Designing a minibinder for a Streptomyces flavin reductase like protein

The target is a flavin reductase like domain-containing protein from Streptomyces.

Target sequence: MGELPAGVTVLTTMSPDGPMGMTTSAVTSLSMNPPMILACLTSTSTTLAGILSHGTFAINILTDAMTDTSDRFAHGPVLERFTAVPHRLVDGLPLLEDTAGAAICQVAATHPGGDHTILTATVTRTLHGEGSPLLRHRAAYRSIR

Starting binder sequence: SSEEESKAPLIRPIVRQGKVWVKLFKLNGRDKHDREQAQIFLKAALYMARDNPEVRKYIEELLAQLRN

Predicted complex (target, then binder):
Amino acid sequence: MGELPAGVTVLTTMSPDGPMGMTTSAVTSLSMNPPMILACLTSTSTTLAGILSHGTFAINILTDAMTDTSDRFAHGPVLERFTAVPHRLVDGLPLLEDTAGAAICQVAATHPGGDHTILTATVTRTLHGEGSPLLRHRAAYRSIR
Amino acid sequence: SSEEESKAPLIRPIVRQGKVWVKLFKLNGRDKHDREQAQIFLKAALYMARDNPEVRKYIEELLAQLRN
Repeated sequence: MGELPAGVTVLTTMSPDGPMGMTTSAVTSLSMNPPMILACLTSTSTTLAGILSHGTFAINILTDAMTDTSDRFAHGPVLERFTAVPHRLVDGLPLLEDTAGAAICQVAATHPGGDHTILTATVTRTLHGEGSPLLRHRAAYRSIR
Repeated sequence: SSEEESKAPLIRPIVRQGKVWVKLFKLNGRDKHDREQAQIFLKAALYMARDNPEVRKYIEELLAQLRN
């Protein structure tokens, strides 16, 4: 996952009550060997709780055509975010359709970071997508051209 | 302690990512989203470095660049 640091992602996982997901840009590469990522997430996030309970999650790299999806997964009740959003199951995880790419991750550890939790995970599978990654600045989205 | 030793490898990449967001914040006209992203990483790193005054001072200087 050599994406730009400003890239917009949606983290997705599964729960007994259905798929869960959250928009974040707070993801970065941690290691190449083994491949690992680090995410810095609000400790009270319902989606984070779902990720930890399920043990695996997906990182969905959004394209610049997916600003509505980005807004959807940033707001509203967690269990309603997937309504009318195309997705498929891969390894038991909901992956969003038509993304710039995706990674399937296994939780390795968590560490306290104050009101945020540092989540480390190994990357177990990567999936290629097409299109330009979505970038986010306050009040506006941008793309790489 | 062993807890502090296990956290040390994580502080550096977290600070590095926070610095990237500080740079973007300045380049994008002090954009609020870039500030928020920088704060997420740097405040987490600050908490993790609570027993290291030199590292804390460095992170505080980065955070100060986001104020105003």

All structures and binding effects here are predicted by computation, not measured by experiment.

1. What does F41V do to the starting design, where F41 in the binder's second helix rests against target A26 and C40? Computed binding goes down sharply, and the binder can no longer be placed reliably on the target. Valine is probably too small to fill the ring's space. The starting design remains the current lead.

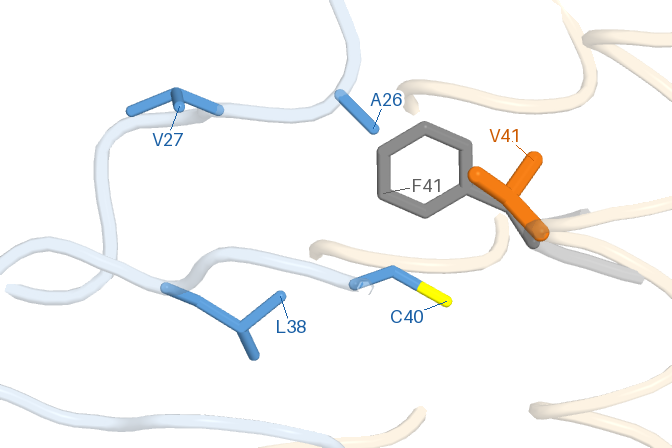
F41V beside target A26, V27, L38 and C40, with the old side chain gray, the new one orange and target residues blue. Dashes in these pictures mark polar contacts in a single prediction; the text goes by what most predictions agree on, which may be fewer bonds.

2. In the second helix, Q37 grazes target S25 and A26, while I40 lies against target C40 and H116. What follows from Q37H with I40V? The modelled interaction gets weaker, and neither is kept. H37 grazes only S25, V40 keeps both partners, and binder V20 and W21 lose target P5. Looser packing may be responsible, but either replacement could cause it.

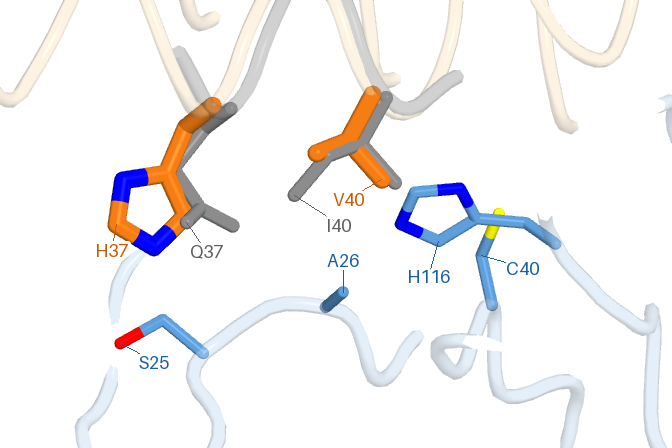
Q37H and I40V near target S25, A26, C40 and H116.

3. How do P9R in the first helix and K32E in the second fare, when neither old residue touches the target consistently? Computed binding goes up, and this variant becomes the current lead. Neither new residue makes a lasting contact, so contacts do not explain the gain. Removing proline might steady the helix, though the charge changes could also matter.

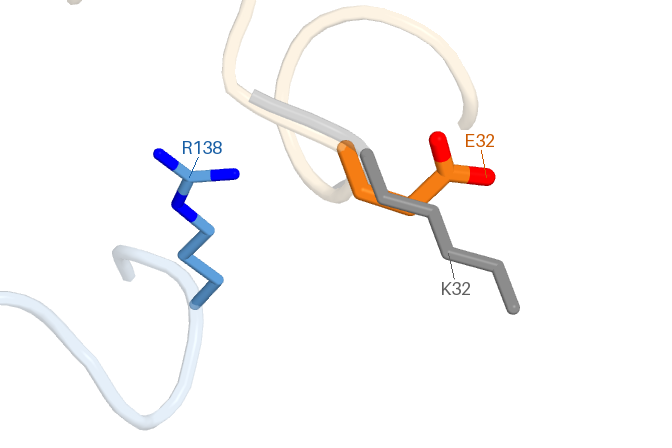
K32E with target R138.

4. Q17 in the first helix touches and hydrogen-bonds to target T28, while binder E32 has no regular partner. What happens with Q17R and E32W? Computed binding is about the same, so the current lead stays. R17 meets target P5 and T28 without that hydrogen bond, and W32 reaches target Y141. The added packing may offset the lost bond.

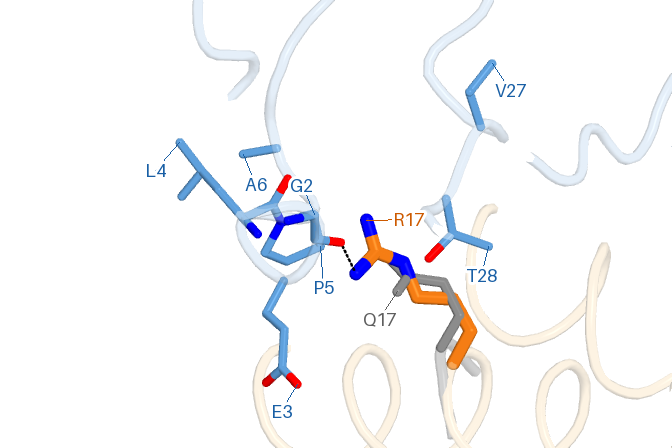
Q17R near target P5, A6, V27 and T28.

5. What comes of F41T with A44N in the second helix, where F41 contacts target A26 and C40, and A44 contacts target G113? The modelled interaction gets much weaker, and both are dropped. No dependable bound arrangement emerges. Both variants lacking the F41 ring fare badly, suggesting that its nonpolar bulk matters, although N44 may add to the damage.

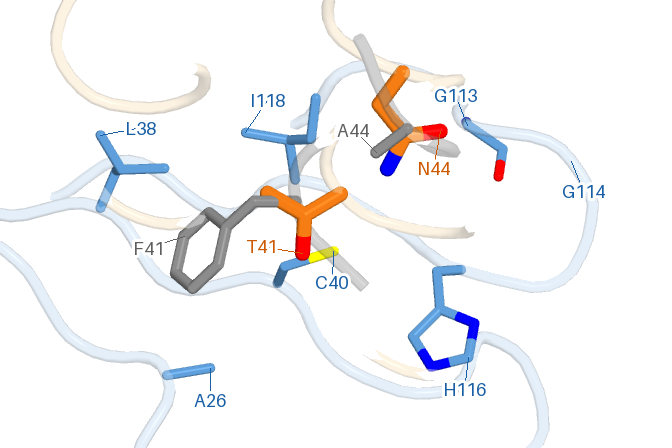
F41T and A44N among target A26, C40, G113 and I118.

6. Y47 in the second helix lies across target P112, G113 and G114. What is the effect of Y47T? Computed binding goes down, so tyrosine stays. T47 reaches only G113, although binder M48 gains target I118. A broad ring probably covers the proline and exposed glycine backbone better than a short, branched side chain.

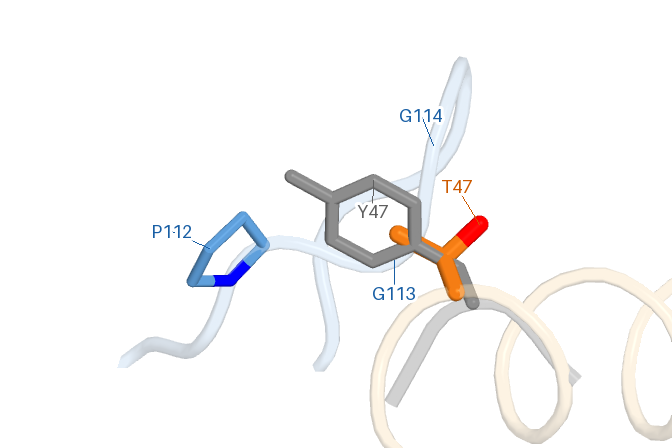
Y47T beside target P112, G113 and G114.

7. Does W21L alter things, given that W21 in the first helix leans on target P5 and A6? The modelled interaction is essentially unchanged, and the replacement is not kept. L21 has no persistent partner, while binder Q37 gains a hydrogen bond to the backbone of target A26. Either that bond compensates or the tryptophan contributes little.

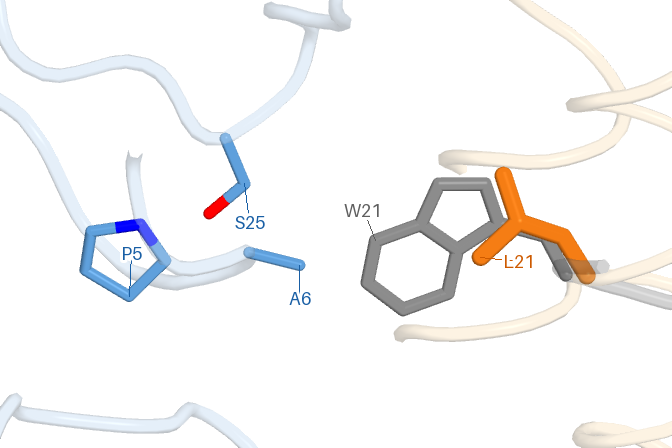
W21L near target P5, A6 and S25.

8. I14 in the first helix nestles against target L38 and I118. How does I14L compare? The modelled interaction gets stronger, and L14 joins the current lead. It retains only L38. Elsewhere, binder R16 hydrogen-bonds to the backbone of target S29, W21 gains target S25, A44 trades target G113 for I118, and L10 loses target T120. Leucine's different branching may let both helices settle more favorably.

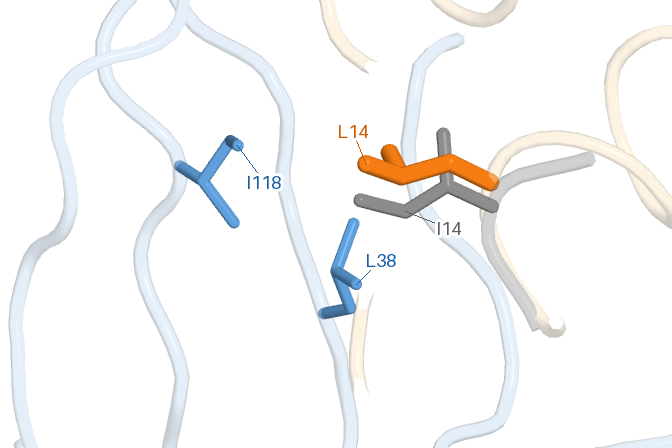
I14L with target L38 and I118.

9. S6 in the first helix has no consistent target partner, and M48 in the second now contacts target I118. What do S6V and M48V do together? Computed binding goes up substantially, and both are carried forward. V6 only brushes target H111, V48 brushes target P112 and I118, and binder L10 loses target L30. These light contacts do not explain so large a gain. Compact nonpolar groups may fit here, but neither replacement can be credited alone.

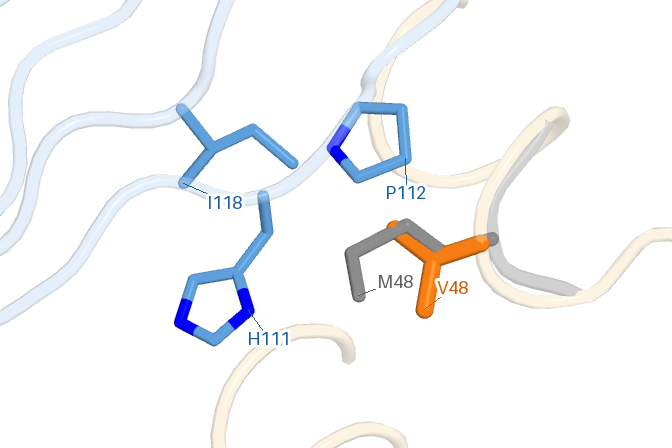
M48V near target H111, P112 and I118.

10. What about V6L with W21V, where binder V6 skims target H111 and W21 contacts target A6 and S25? Computed binding holds about level, leaving the current lead in place. L6 meets H111 more fully, while V21 has no sustained contact. The effects may cancel, or both may be small.

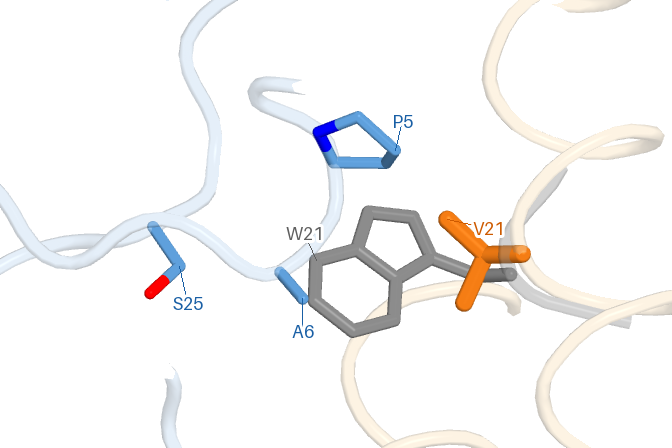
W21V beside target P5, A6 and S25.

11. Binder R9 lightly touches target L30, and Y47 covers target P112, G113 and G114. Where do R9N and Y47F take the design? The modelled interaction stays much the same, and neither is adopted. Both positions keep their partners, while binder D31 gains target H137 and W21 loses target S25. The ring at 47 seems to matter more than its hydroxyl.

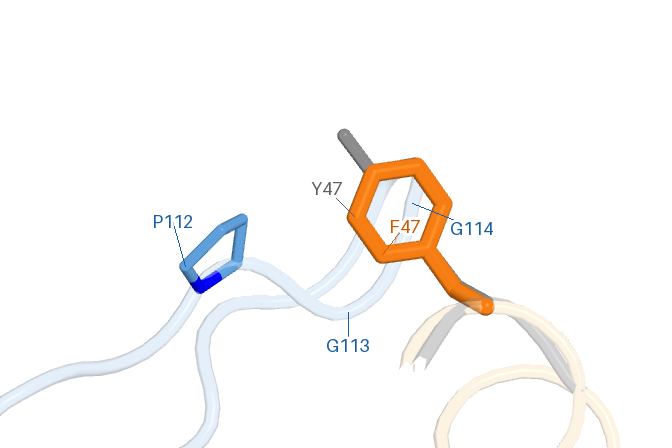
Y47F against target P112, G113 and G114.

12. In the second helix, H33 rests on target R136, and I40 on target C40 and H116. What results from H33F with I40F? Computed binding goes down steeply, and the pair is discarded. F33 keeps R136, which also gains contact with binder W21 and salt bridges to binder D31 and D34. F40 keeps H116 but exchanges C40 for target A26. Its ring may fit poorly in isoleucine's space, though this variant does not isolate it.

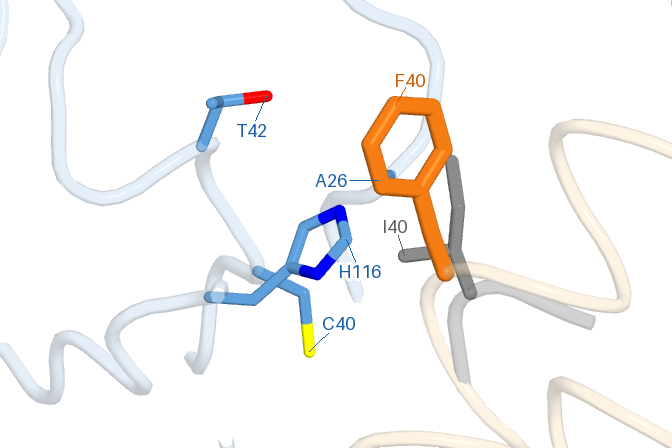
I40F among target A26, C40, T42 and H116.

13. How does the binder respond to V20M and Y47R, when V20 in the first helix meets target P5 and Y47 spans target P112 to G114? The modelled interaction gets far weaker, so the current lead stands. M20 keeps P5, R47 loses G114, and binder Q17 loses a hydrogen bond to the P5 backbone. Flexible, charged arginine may be a poor substitute for a ring, and methionine may disturb Q17.

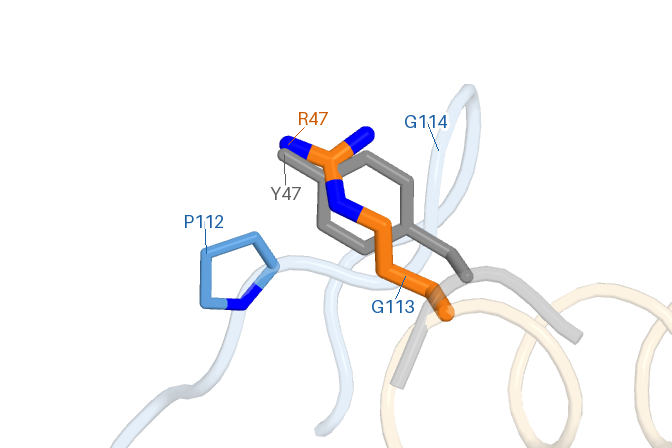
Y47R near target P112, G113 and G114.

14. What does H33Y do on its own, where binder H33 contacts target R136? Computed binding hardly moves, and histidine is retained. Y33 keeps R136 and also touches and hydrogen-bonds to target S25. The new bond may merely repay the cost of displacing water from the two hydroxyls.

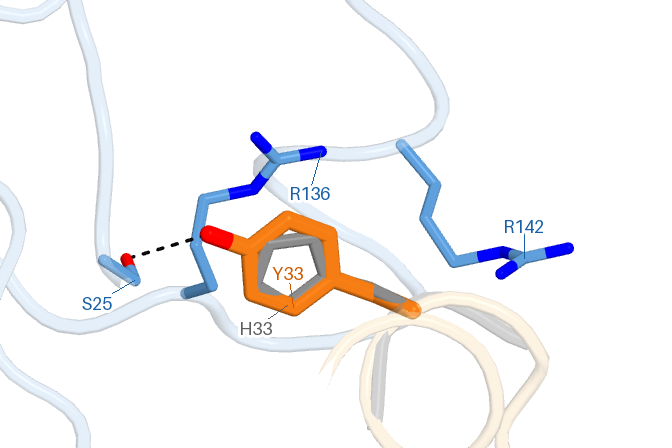
H33Y with target S25, R136 and R142.

15. Binder Q17 hydrogen-bonds to target T28 and the P5 backbone, while A44 touches target I118. What happens when Q17R accompanies A44V? The modelled interaction is about as strong as before, and neither is kept. R17 bonds to the backbone of target L4 and P5 but only touches T28. V44 adds target C40 and H116, binder L10 gains I118, and V20 loses P5. Gains and losses plausibly balance.

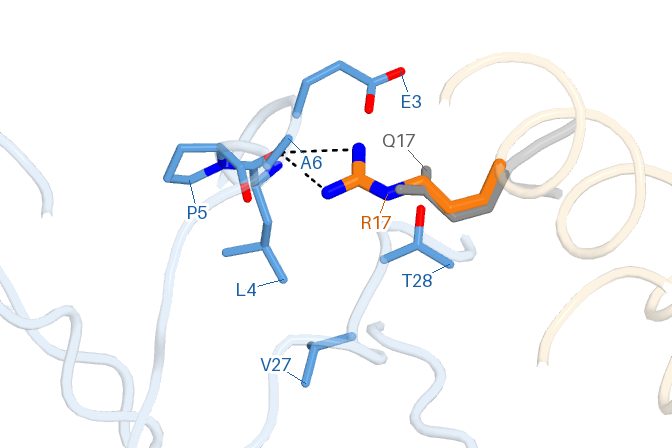
Q17R beside target L4, P5 and T28.

16. L24 in the first helix just reaches target A6, and binder H33 sits against target R136. How do L24Y and H33F fare? Computed binding shows no clear change, and the current lead stays. Y24 contacts target P5 and H137, and F33 keeps R136. Binder Q17 loses its P5 bond, and W21 loses target S25. Tolerance of H33F here points toward I40F as the likelier problem in variant 12.

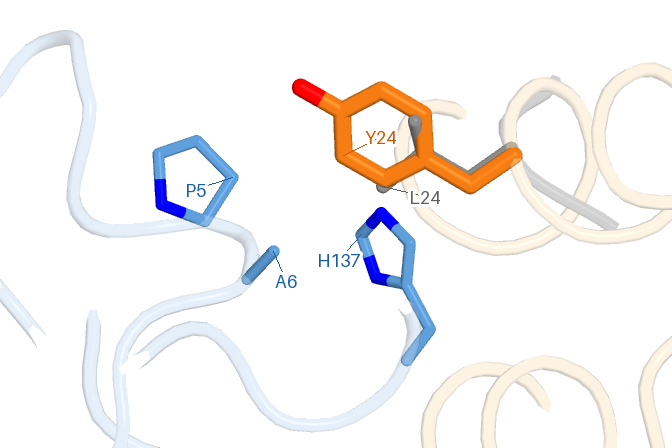
L24Y near target P5, A6 and H137.

17. What follows from R9K with W21Y, where binder R9 grazes target L30 and W21 meets target A6 and S25? The modelled interaction remains similar, so neither is carried forward. K9 still grazes L30, and Y21 keeps only A6. Both replacements preserve the general chemistry, and the S25 contact appears dispensable.

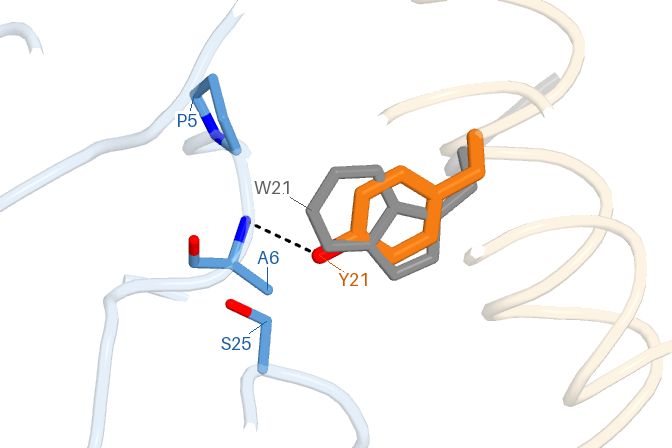
W21Y with target P5, A6 and S25.

The best design overall is variant 9, which carries S6V, P9R, I14L, K32E and M48V. Its computed binding is far stronger than the starting design's, and its interface is predicted with confidence.

Final binder sequence: SSEEEVKARLIRPLVRQGKVWVKLFKLNGRDEHDREQAQIFLKAALYVARDNPEVRKYIEELLAQLRN

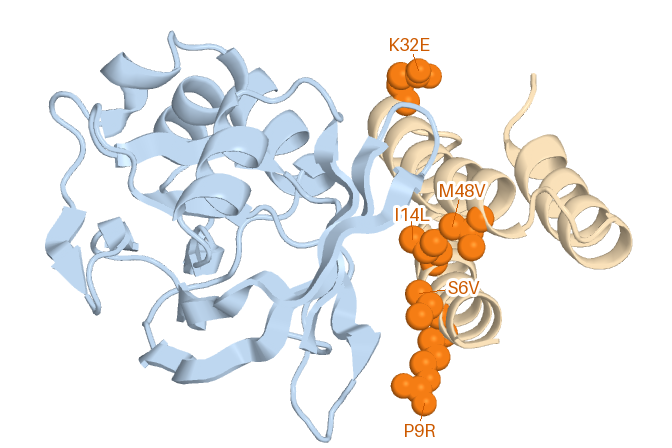
The final complex, with the target pale blue, the binder pale orange and side chains that differ from the start as orange spheres.

For this target, the predictions favor a closely fitted, mostly nonpolar face spread over two helices. On the binder's second helix, they favor phenylalanine at 41 against target A26, V27 and C40, isoleucine at 40 against target C40 and H116, and tyrosine or phenylalanine at 47 over target P112 to G114. Alanine or valine at 44 appears to fit beside target I118.

On the first helix, they prefer leucine to isoleucine at 14, against target L38. Binder L10 and V20 meet target H111 and P5 respectively, and glutamine or arginine at 17 can supply hydrogen bonds. Valines at 6 and 48 are favored as a pair, as are R9 and E32, despite little direct contact. Binder positions 21 and 33 tolerate several side chains.

The predictions argue against small side chains at binder position 41 and against giving up the ring at 47. They also caution against shrinking or enlarging I40, though that evidence comes only from paired replacements. Extra contacts alone do not reliably raise computed binding.